Shaping a nanobody against a GxxExxY protein

Our target is a GxxExxY protein from Bacteroidota, possibly just one domain of it. The site combines a helical stretch, several strands and nearby loops, including the chain's C-terminal end. The binder is a nanobody of 124 residues, numbered sequentially along its chain, as the target is, rather than by an antibody scheme.

The target sequence: MKTENKIQYLTYLDVRIYDQHLMLIEAKGYSEHERPGVPKLVPAHQIGHRSKERILELDFINQPVGDSKKEKVTFDIKIVIDLGKLPDNLMGVKVIAEENADIILI

The starting nanobody: DVQLVESGGGLVQPGGSLRLSCAYSGSVGNKVIFDWYRQAPGKERELVAGIARNDRTGADSTNYADSVKGRFTISRDSAKNTVYLQMNSLKPEDTAVYYCNALVLRPGETYNYWGQGTQVTVSS

Backbone model:
Amino acid sequence: MKTENKIQYLTYLDVRIYDQHLMLIEAKGYSEHERPGVPKLVPAHQIGHRSKERILELDFINQPVGDSKKEKVTFDIKIVIDLGKLPDNLMGVKVIAEENADIILI
Amino acid sequence: DVQLVESGGGLVQPGGSLRLSCAYSGSVGNKVIFDWYRQAPGKERELVAGIARNDRTGADSTNYADSVKGRFTISRDSAKNTVYLQMNSLKPEDTAVYYCNALVLRPGETYNYWGQGTQVTVSS
């Protein structure tokens, strides 16, 4: 999935480890002028591939559904990731919206 | 800007112990990861141990390279602005330059700071 439809503002971020092997990520945000759609958290690509593997970086994006007019839209997403599929050295998660970002250390 | 200064390196016999210190100055804020890395001649720099404060619990989270687990302990004294690496049961394979690293996390950008390193030599 491409990151071209970033959600404008991140307003809430929570990251929890559950059962010692699952990472639960909850993010909320809004866009002032956007079509309604499906929010997603997708790995960010970085120039030079410089992810430090200490922080999982995720773009907060909207995948629009249909041809609705642009309006103020709120988004809420929860995802679960198997820690066994992630680098062993992660200590945090960063979620990146268009206008801001937030970081949770785990 | 953040400045990191390592100390405590030296020459030690196999089986010995050393305690490395990393004094930091400047504002690191409350979202920072401190790591110790090491680099032996002809090898790539490798992560040895890391410490960060868990945002939900306030407790320290640590991790270690497999090669040092049970022998090395990372710790932090925030009142003294210092991170420590206690190295016990040292082996010749631990010989390297040890570097302190701070990854300062800001919402828009992360900042990576390195010390200049301290030599640890484990030899008979």
């Amino acid at each position: 999935m491409k990151t071209e439809n970033k959600i404008q503002y991140l307003t809430y971020l929570d990251v929890r480890i559950y059962d010692q092997h699952l990472m639960l990520i909850e993010a909320k945000g809004y866009s002032e002028h956007e079509r309604p759609g499906v929010p997603k958290l997708v790995p960010a690509h970085q120039i030079g591939h410089r992810s430090k593997e200490r922080i999982l970086e995720l773009d907060f994006i909207n995948q629009p559904v249909g041809d609705s007019k642009k309006e103020k839209v709120t988004f809420d997403i929860k995802i679960v990731i198997d820690l066994g599929k992630l680098p062993d050295n992660l200590m945090g998660v960063k979620v990146i919206a268009e206008e801001n970002a937030d970081i949770i250390l785990i | 800007d953040v400045q990191l200064v390592e100390s405590g390196g030296g020459l030690v016999q196999p089986g010995g112990s050393l305690r490395l210190s990393c004094a930091y100055s400047g504002s690191v804020g409350n979202k920072v990861i401190f790591d110790w890395y090491r680099q032996a001649p002809g090898k790539e720099r490798e992560l040895v141990a890391g410490i960060a404060r868990n945002d939900r619990t306030g407790a320290d989270s640590t991790n270690y390279a497999d090669s040092v687990k049970g022998r090395f302990t990372i710790s932090r004294d925030s009142a003294k602005n210092t991170v420590y690496l206690q190295m016990n049961s040292l082996k010749p394979e631990d010989t390297a330059v040890y570097y302190c690293n701070a990854l300062v996390l800001r919402p828009g950008e992360t900042y990576n700071y390195w010390g200049q390193g301290t030599q640890v030599t484990v030899s008979s």

Every structure and outcome here is a prediction, with no affinity measurement behind it. Each step makes a pair of mutations in the working design, the best so far, and is judged against it.

We begin with A52M+L105V. Binder A52, in CDR2, rests against target M91, while binder L105, in CDR3, nestles among target I55, I103 and L105. The pair ranks far worse, and no reliable bound arrangement emerges. Methionine may crowd one hydrophobic contact while the shorter valine underfills the other, but we cannot separate the effects.

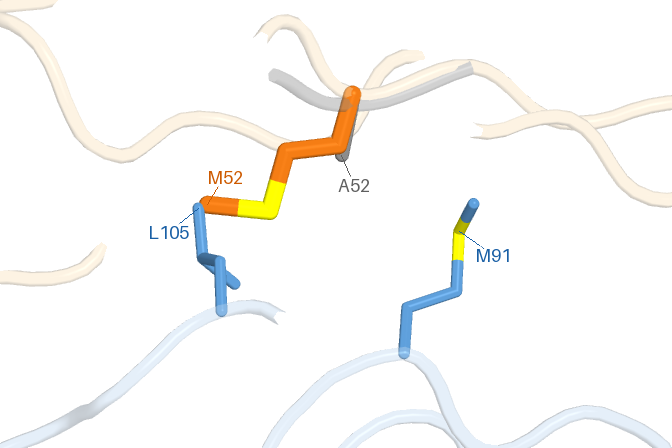
A52M, overlaid on the earlier pose near target M91 and L105, with the old side chain gray, the new one orange and target residues blue. Throughout, dashed lines are the polar contacts of just the one model drawn; the description keeps to bonds found in a majority of the models.

Next is D55Y+N112W. Binder D55, in CDR2, lies against target L105 and hydrogen bonds to its backbone, partly through its own backbone. Binder N112, in CDR3, has no lasting contact. Predicted affinity falls sharply, and the binder's placement becomes uncertain. An aromatic ring at 55 could disrupt that close backbone pairing, although the tryptophan may contribute.

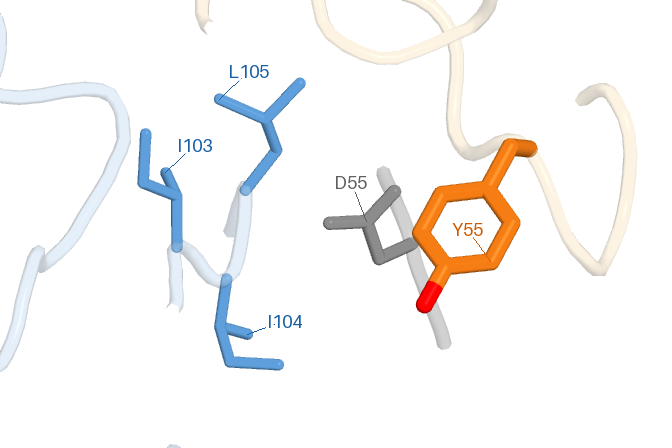
D55Y, overlaid on the earlier pose beside target I103, I104 and L105.

N54Y+D55W changes neighbors in CDR2: N54 touches the target's terminal I106, and D55 holds target L105. The calculation strongly disfavors this variant and cannot settle on a complex. Adjacent large rings are plausibly too much for a loop running so close to the target's backbone.

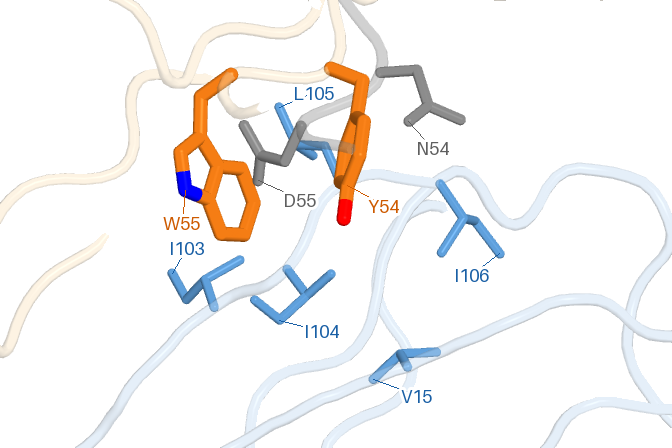
N54Y+D55W, superimposed on the earlier pose near target V15 and I103 through I106.

In N54Y+R56H, the N54 contact with target I106 is again involved. Binder R56 forms a salt bridge with target D14 and leans on the like-charged R16. This variant ranks much lower, with no dependable pose. Histidine would probably give up the salt bridge, but the tyrosine, shared with the previous step, could also be responsible.

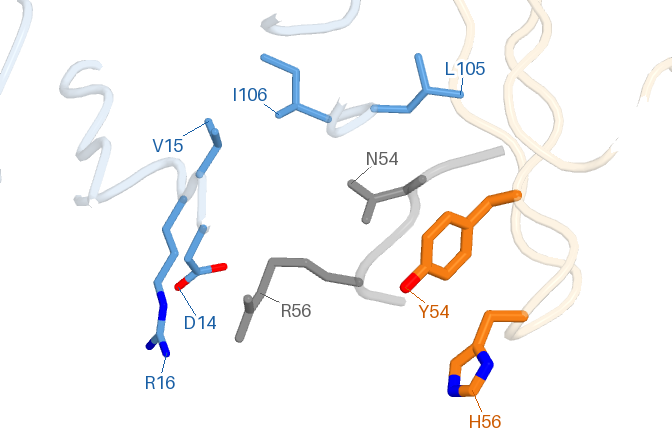
N54Y+R56H, placed on the earlier pose with target D14, V15, R16, L105 and I106.

Now we turn to CDR3 with R106Q+G108K. Binder R106 only grazes target I103, and G108 grazes target K94. The change is computed to be favorable, and this becomes the working design. Q106 brushes target K94 and I103, K108 brushes target E99, and binder P107, between them, gains a backbone hydrogen bond to K94. Moving a positive charge away from K94 and toward a glutamate may help the loop settle, though neither mutation is tested alone.

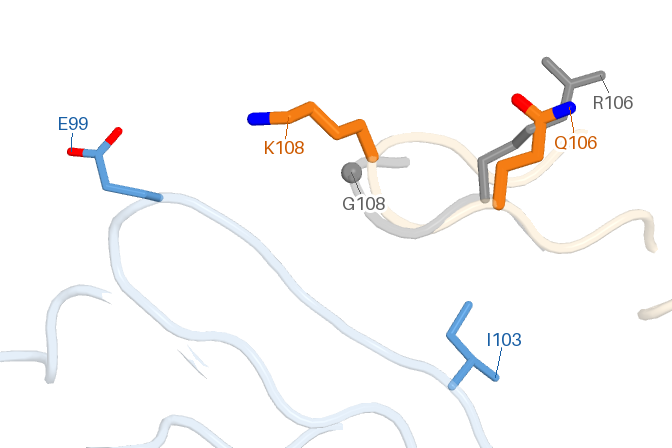
R106Q+G108K, shown with target E99 and I103.

Then comes I51R+L105Y. Binder I51, in CDR2, makes marginal contact with target M91, and binder L105 sits in the hydrophobic patch around target I55 and I103. The variant ranks worse. R51 stays marginal, while Y105 lies against target K94, D102 and I103 and hydrogen bonds to the backbone of A101 and D102. Binder L103 picks up target I55, but it and binder I33 lose target R54, and binder A52 loses M91. The tyrosine seems to buy polar contacts at the expense of the surrounding packing.

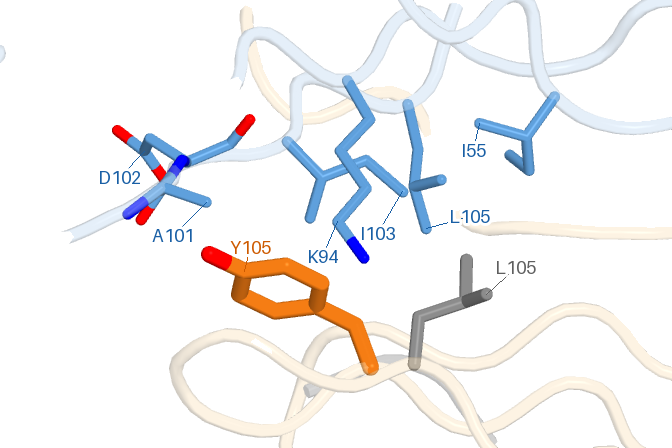
L105Y among target I55, K94, A101, D102, I103 and L105.

With R56G+N112D, we replace the arginine that lies against target D14 and R16, and the asparagine that has no steady partner. Predicted affinity rises, and we carry both mutations forward. G56 merely skims target L105, but D112 forms a salt bridge with target R50. Binder N63 gains a hydrogen bond to target R54, binder L103 meets target S51, and the Q106 backbone bonds to target K94, although binder K31 loses its packing against target I103. The new charge pair on the helix is a likely contributor, perhaps outweighing the one surrendered.

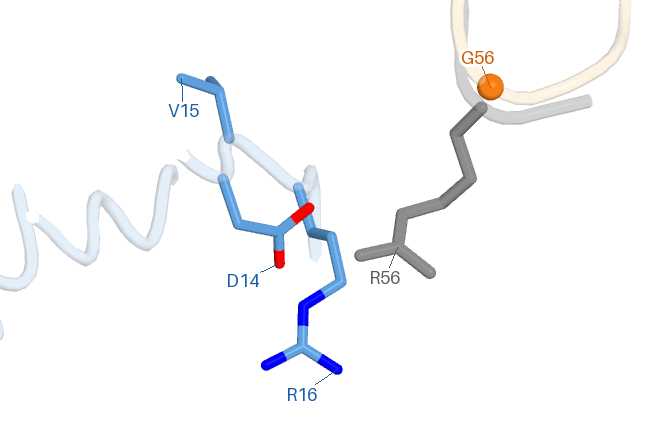
R56G beside target D14, V15 and R16.

Consider D35K+N54Q. Binder D35, in CDR1, makes a salt bridge with target R54, and binder N54 touches target I106. Predicted affinity drops steeply, and no trustworthy pose remains. Lysine would turn an attraction to the arginine into repulsion, a reasonable explanation, though the longer glutamine may also fit poorly.

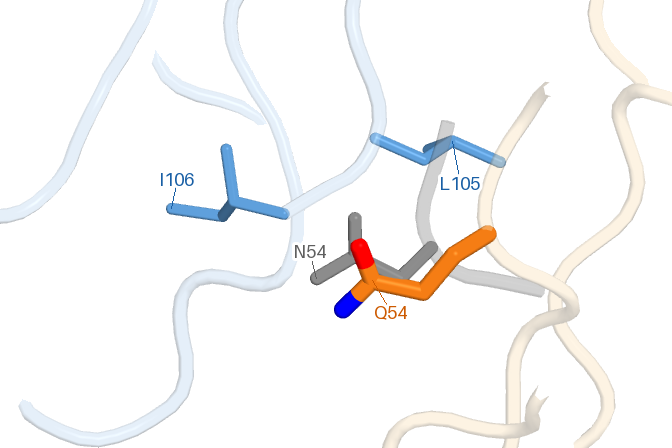
N54Q, overlaid on the earlier pose near target L105 and I106.

The next step is I33D+A52W. Binder I33, in CDR1, is surrounded by target R54, I55, M91 and L105, and binder A52 also touches M91. This is computed to be highly unfavorable, leaving the binding mode unresolved. Burying a carboxylate among mostly hydrophobic groups is usually costly, and tryptophan probably needs more room than the alanine's place offers.

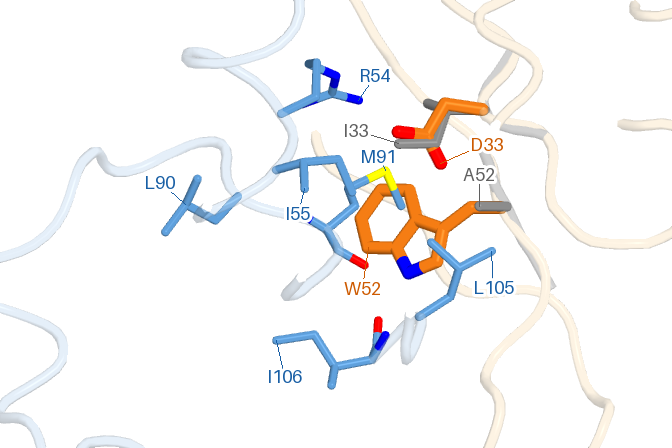
I33D+A52W, set on the earlier pose among target R54, I55, L90, M91, L105 and I106.

I51V+L105G shortens both side chains, I51 at the fringe of target M91 and binder L105 against target I55 and I103. The result ranks far lower. V51 keeps the faint contact, but G105 scarcely reaches I103, and binder P107 loses its hold on target K94 and A101. New contacts from binder K31, L103 and K108 evidently do not compensate. The likeliest reading is that the leucine both fills the patch and supports the CDR3 loop.

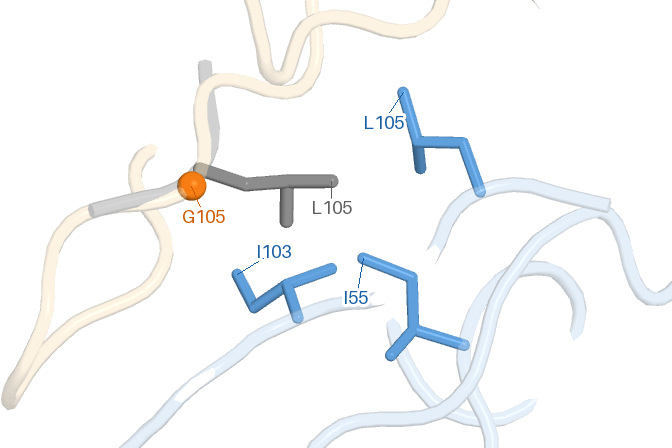
L105G with target I55, I103 and L105.

In K31F+G50Y, binder K31, in CDR1, starts out hydrogen bonded to the backbone of target I103 and lying against target L105. Binder G50, in CDR2, lightly touches target R54 and M91. The calculation disfavors the pair heavily and finds no convincing complex. Phenylalanine has no side-chain hydrogen bond to offer, and tyrosine may not fit where glycine sits.

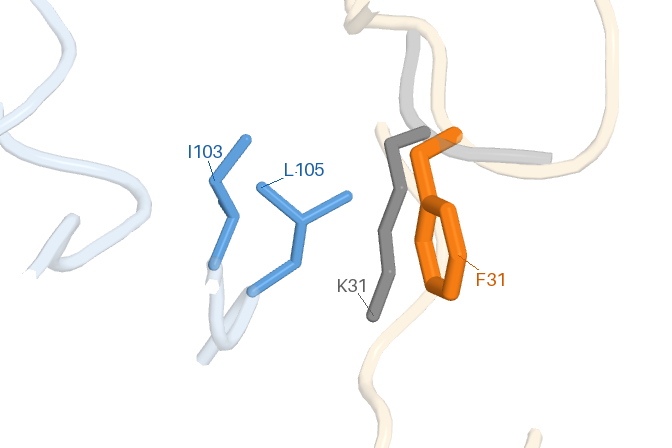
K31F, superimposed on the earlier pose by target I103 and L105.

G50N+T110V changes that same glycine near target R54 and M91, along with CDR3's T110, which skims target S51, E57 and K94. It ranks far worse. N50 now presses against M91, and V110 only brushes S51. The hydrogen bonds from binder N63 to target R54 and from binder Q106 to target K94 disappear. A side chain at 50 may nudge the partners out of register, or the threonine's hydroxyl may matter more than its light contacts suggest.

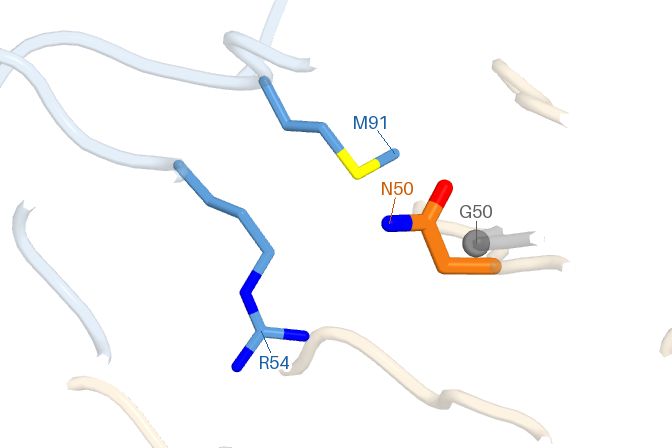
G50N next to target R54 and M91.

I33M+D55M puts methionine in place of both the isoleucine amid target R54, I55, M91 and L105 and the aspartate bonded to the L105 backbone. Predicted affinity falls a long way, and the pose is no longer well defined. Hydrophobicity alone may not suffice at 33, where the branched shape could matter, and methionine lacks the aspartate's compact polar end.

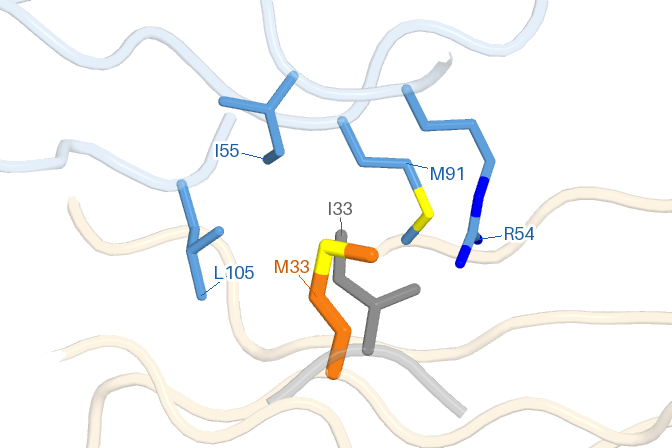
I33M among target R54, I55, M91 and L105.

Take K31M+D55I. The old residues hydrogen bond to the target's backbone, K31 at I103 and D55 at L105. This ranks much worse, again without a credible placement. Both replacements are nonpolar, so they may leave backbone groups along this strand covered but short of partners.

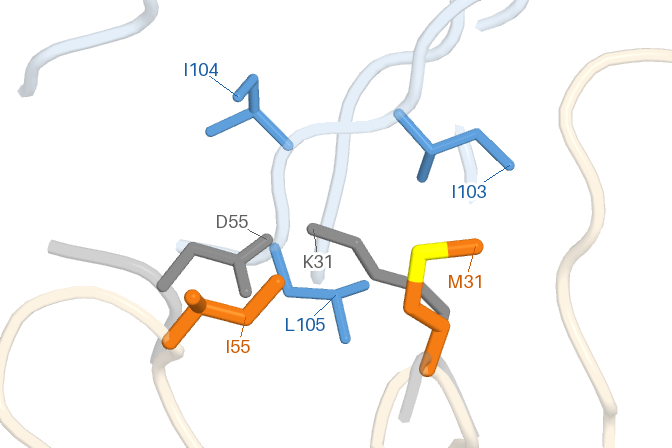
K31M+D55I, overlaid on the earlier pose along target I103, I104 and L105.

Now N54D+Q106K, where binder N54 touches target I106 and the backbone of binder Q106 bonds to target K94. The pair is computed to be strongly unfavorable. D54 shifts onto target L105, while binder D55 loses its hydrogen bonds there and binder I33 loses contact with it too. K106 only grazes target K94 and I103. Charge could explain either half: an aspartate near the target's terminal carboxylate, or a lysine near K94.

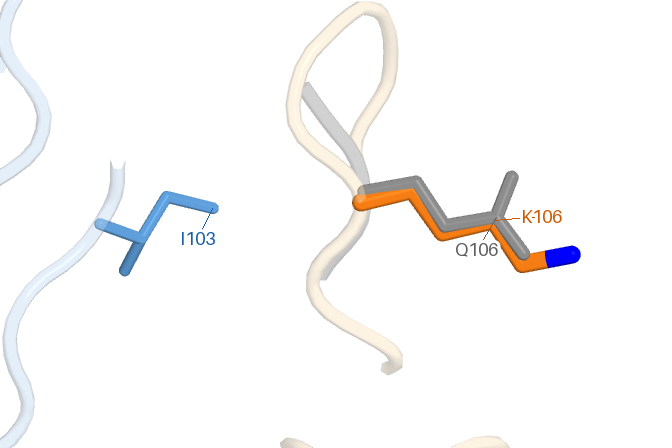
Q106K beside target I103.

G56R+Q106S restores arginine where glycine skims target L105, and shortens the glutamine whose backbone bonds to target K94. The calculation favors it, so we keep both. R56 regains its salt bridge with target D14, still lying against R16, and S106 preserves the backbone bond. The binder now pairs with both D14 and R50 on the target, which suggests that the earlier gain did not depend on removing the arginine. The serine's own contribution remains unknown.

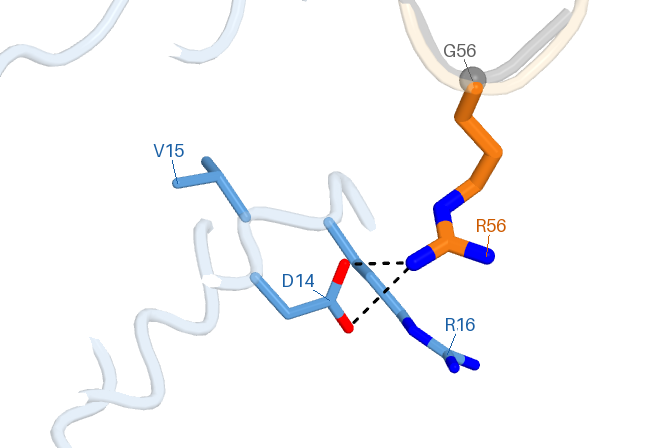
G56R with target D14, V15 and R16.

That variant is the best overall, and it ranks far better than the start, with a confidently modelled interface. Its net mutations are R106S+G108K+N112D.

The final nanobody: DVQLVESGGGLVQPGGSLRLSCAYSGSVGNKVIFDWYRQAPGKERELVAGIARNDRTGADSTNYADSVKGRFTISRDSAKNTVYLQMNSLKPEDTAVYYCNALVLSPKETYDYWGQGTQVTVSS

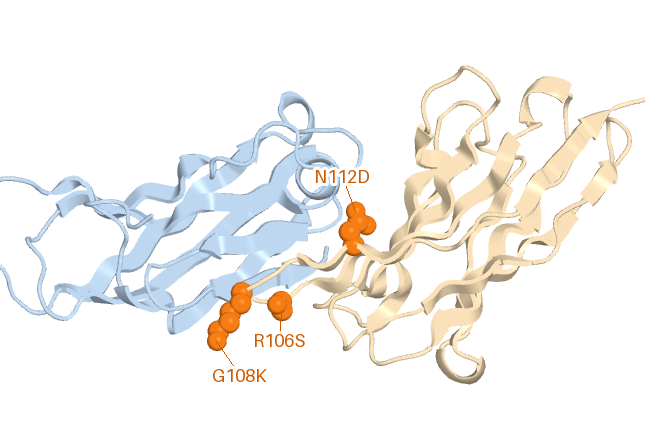
The whole final complex, with the target pale blue, the binder pale orange and side chains that differ from the start as orange spheres.

So what does this target want? With the caution that mutations always come in pairs here, the predictions favor a closely fitted hydrophobic center. Binder I33 and L105 cover the patch formed by target I55, M91, I103 and L105, with small residues at binder 50 and 52 alongside. At the target's C-terminal end, they favor keeping the binder's polar K31, N54 and D55, with K31 and D55 bonding to the backbone.

Around that center, they favor complementary charges: binder D35 for target R54, D112 for target R50, and R56 for target D14. In CDR3, they favor an uncharged polar residue at 106 and accommodate lysine at 108, with the backbone of binder 106 and 107 bonding to target K94. They argue against bulky rings in CDR2, nonpolar replacements for the backbone-binding residues, charge in the hydrophobic center or reversed at 35, and either shrinking or enlarging the binder's leucine at 105.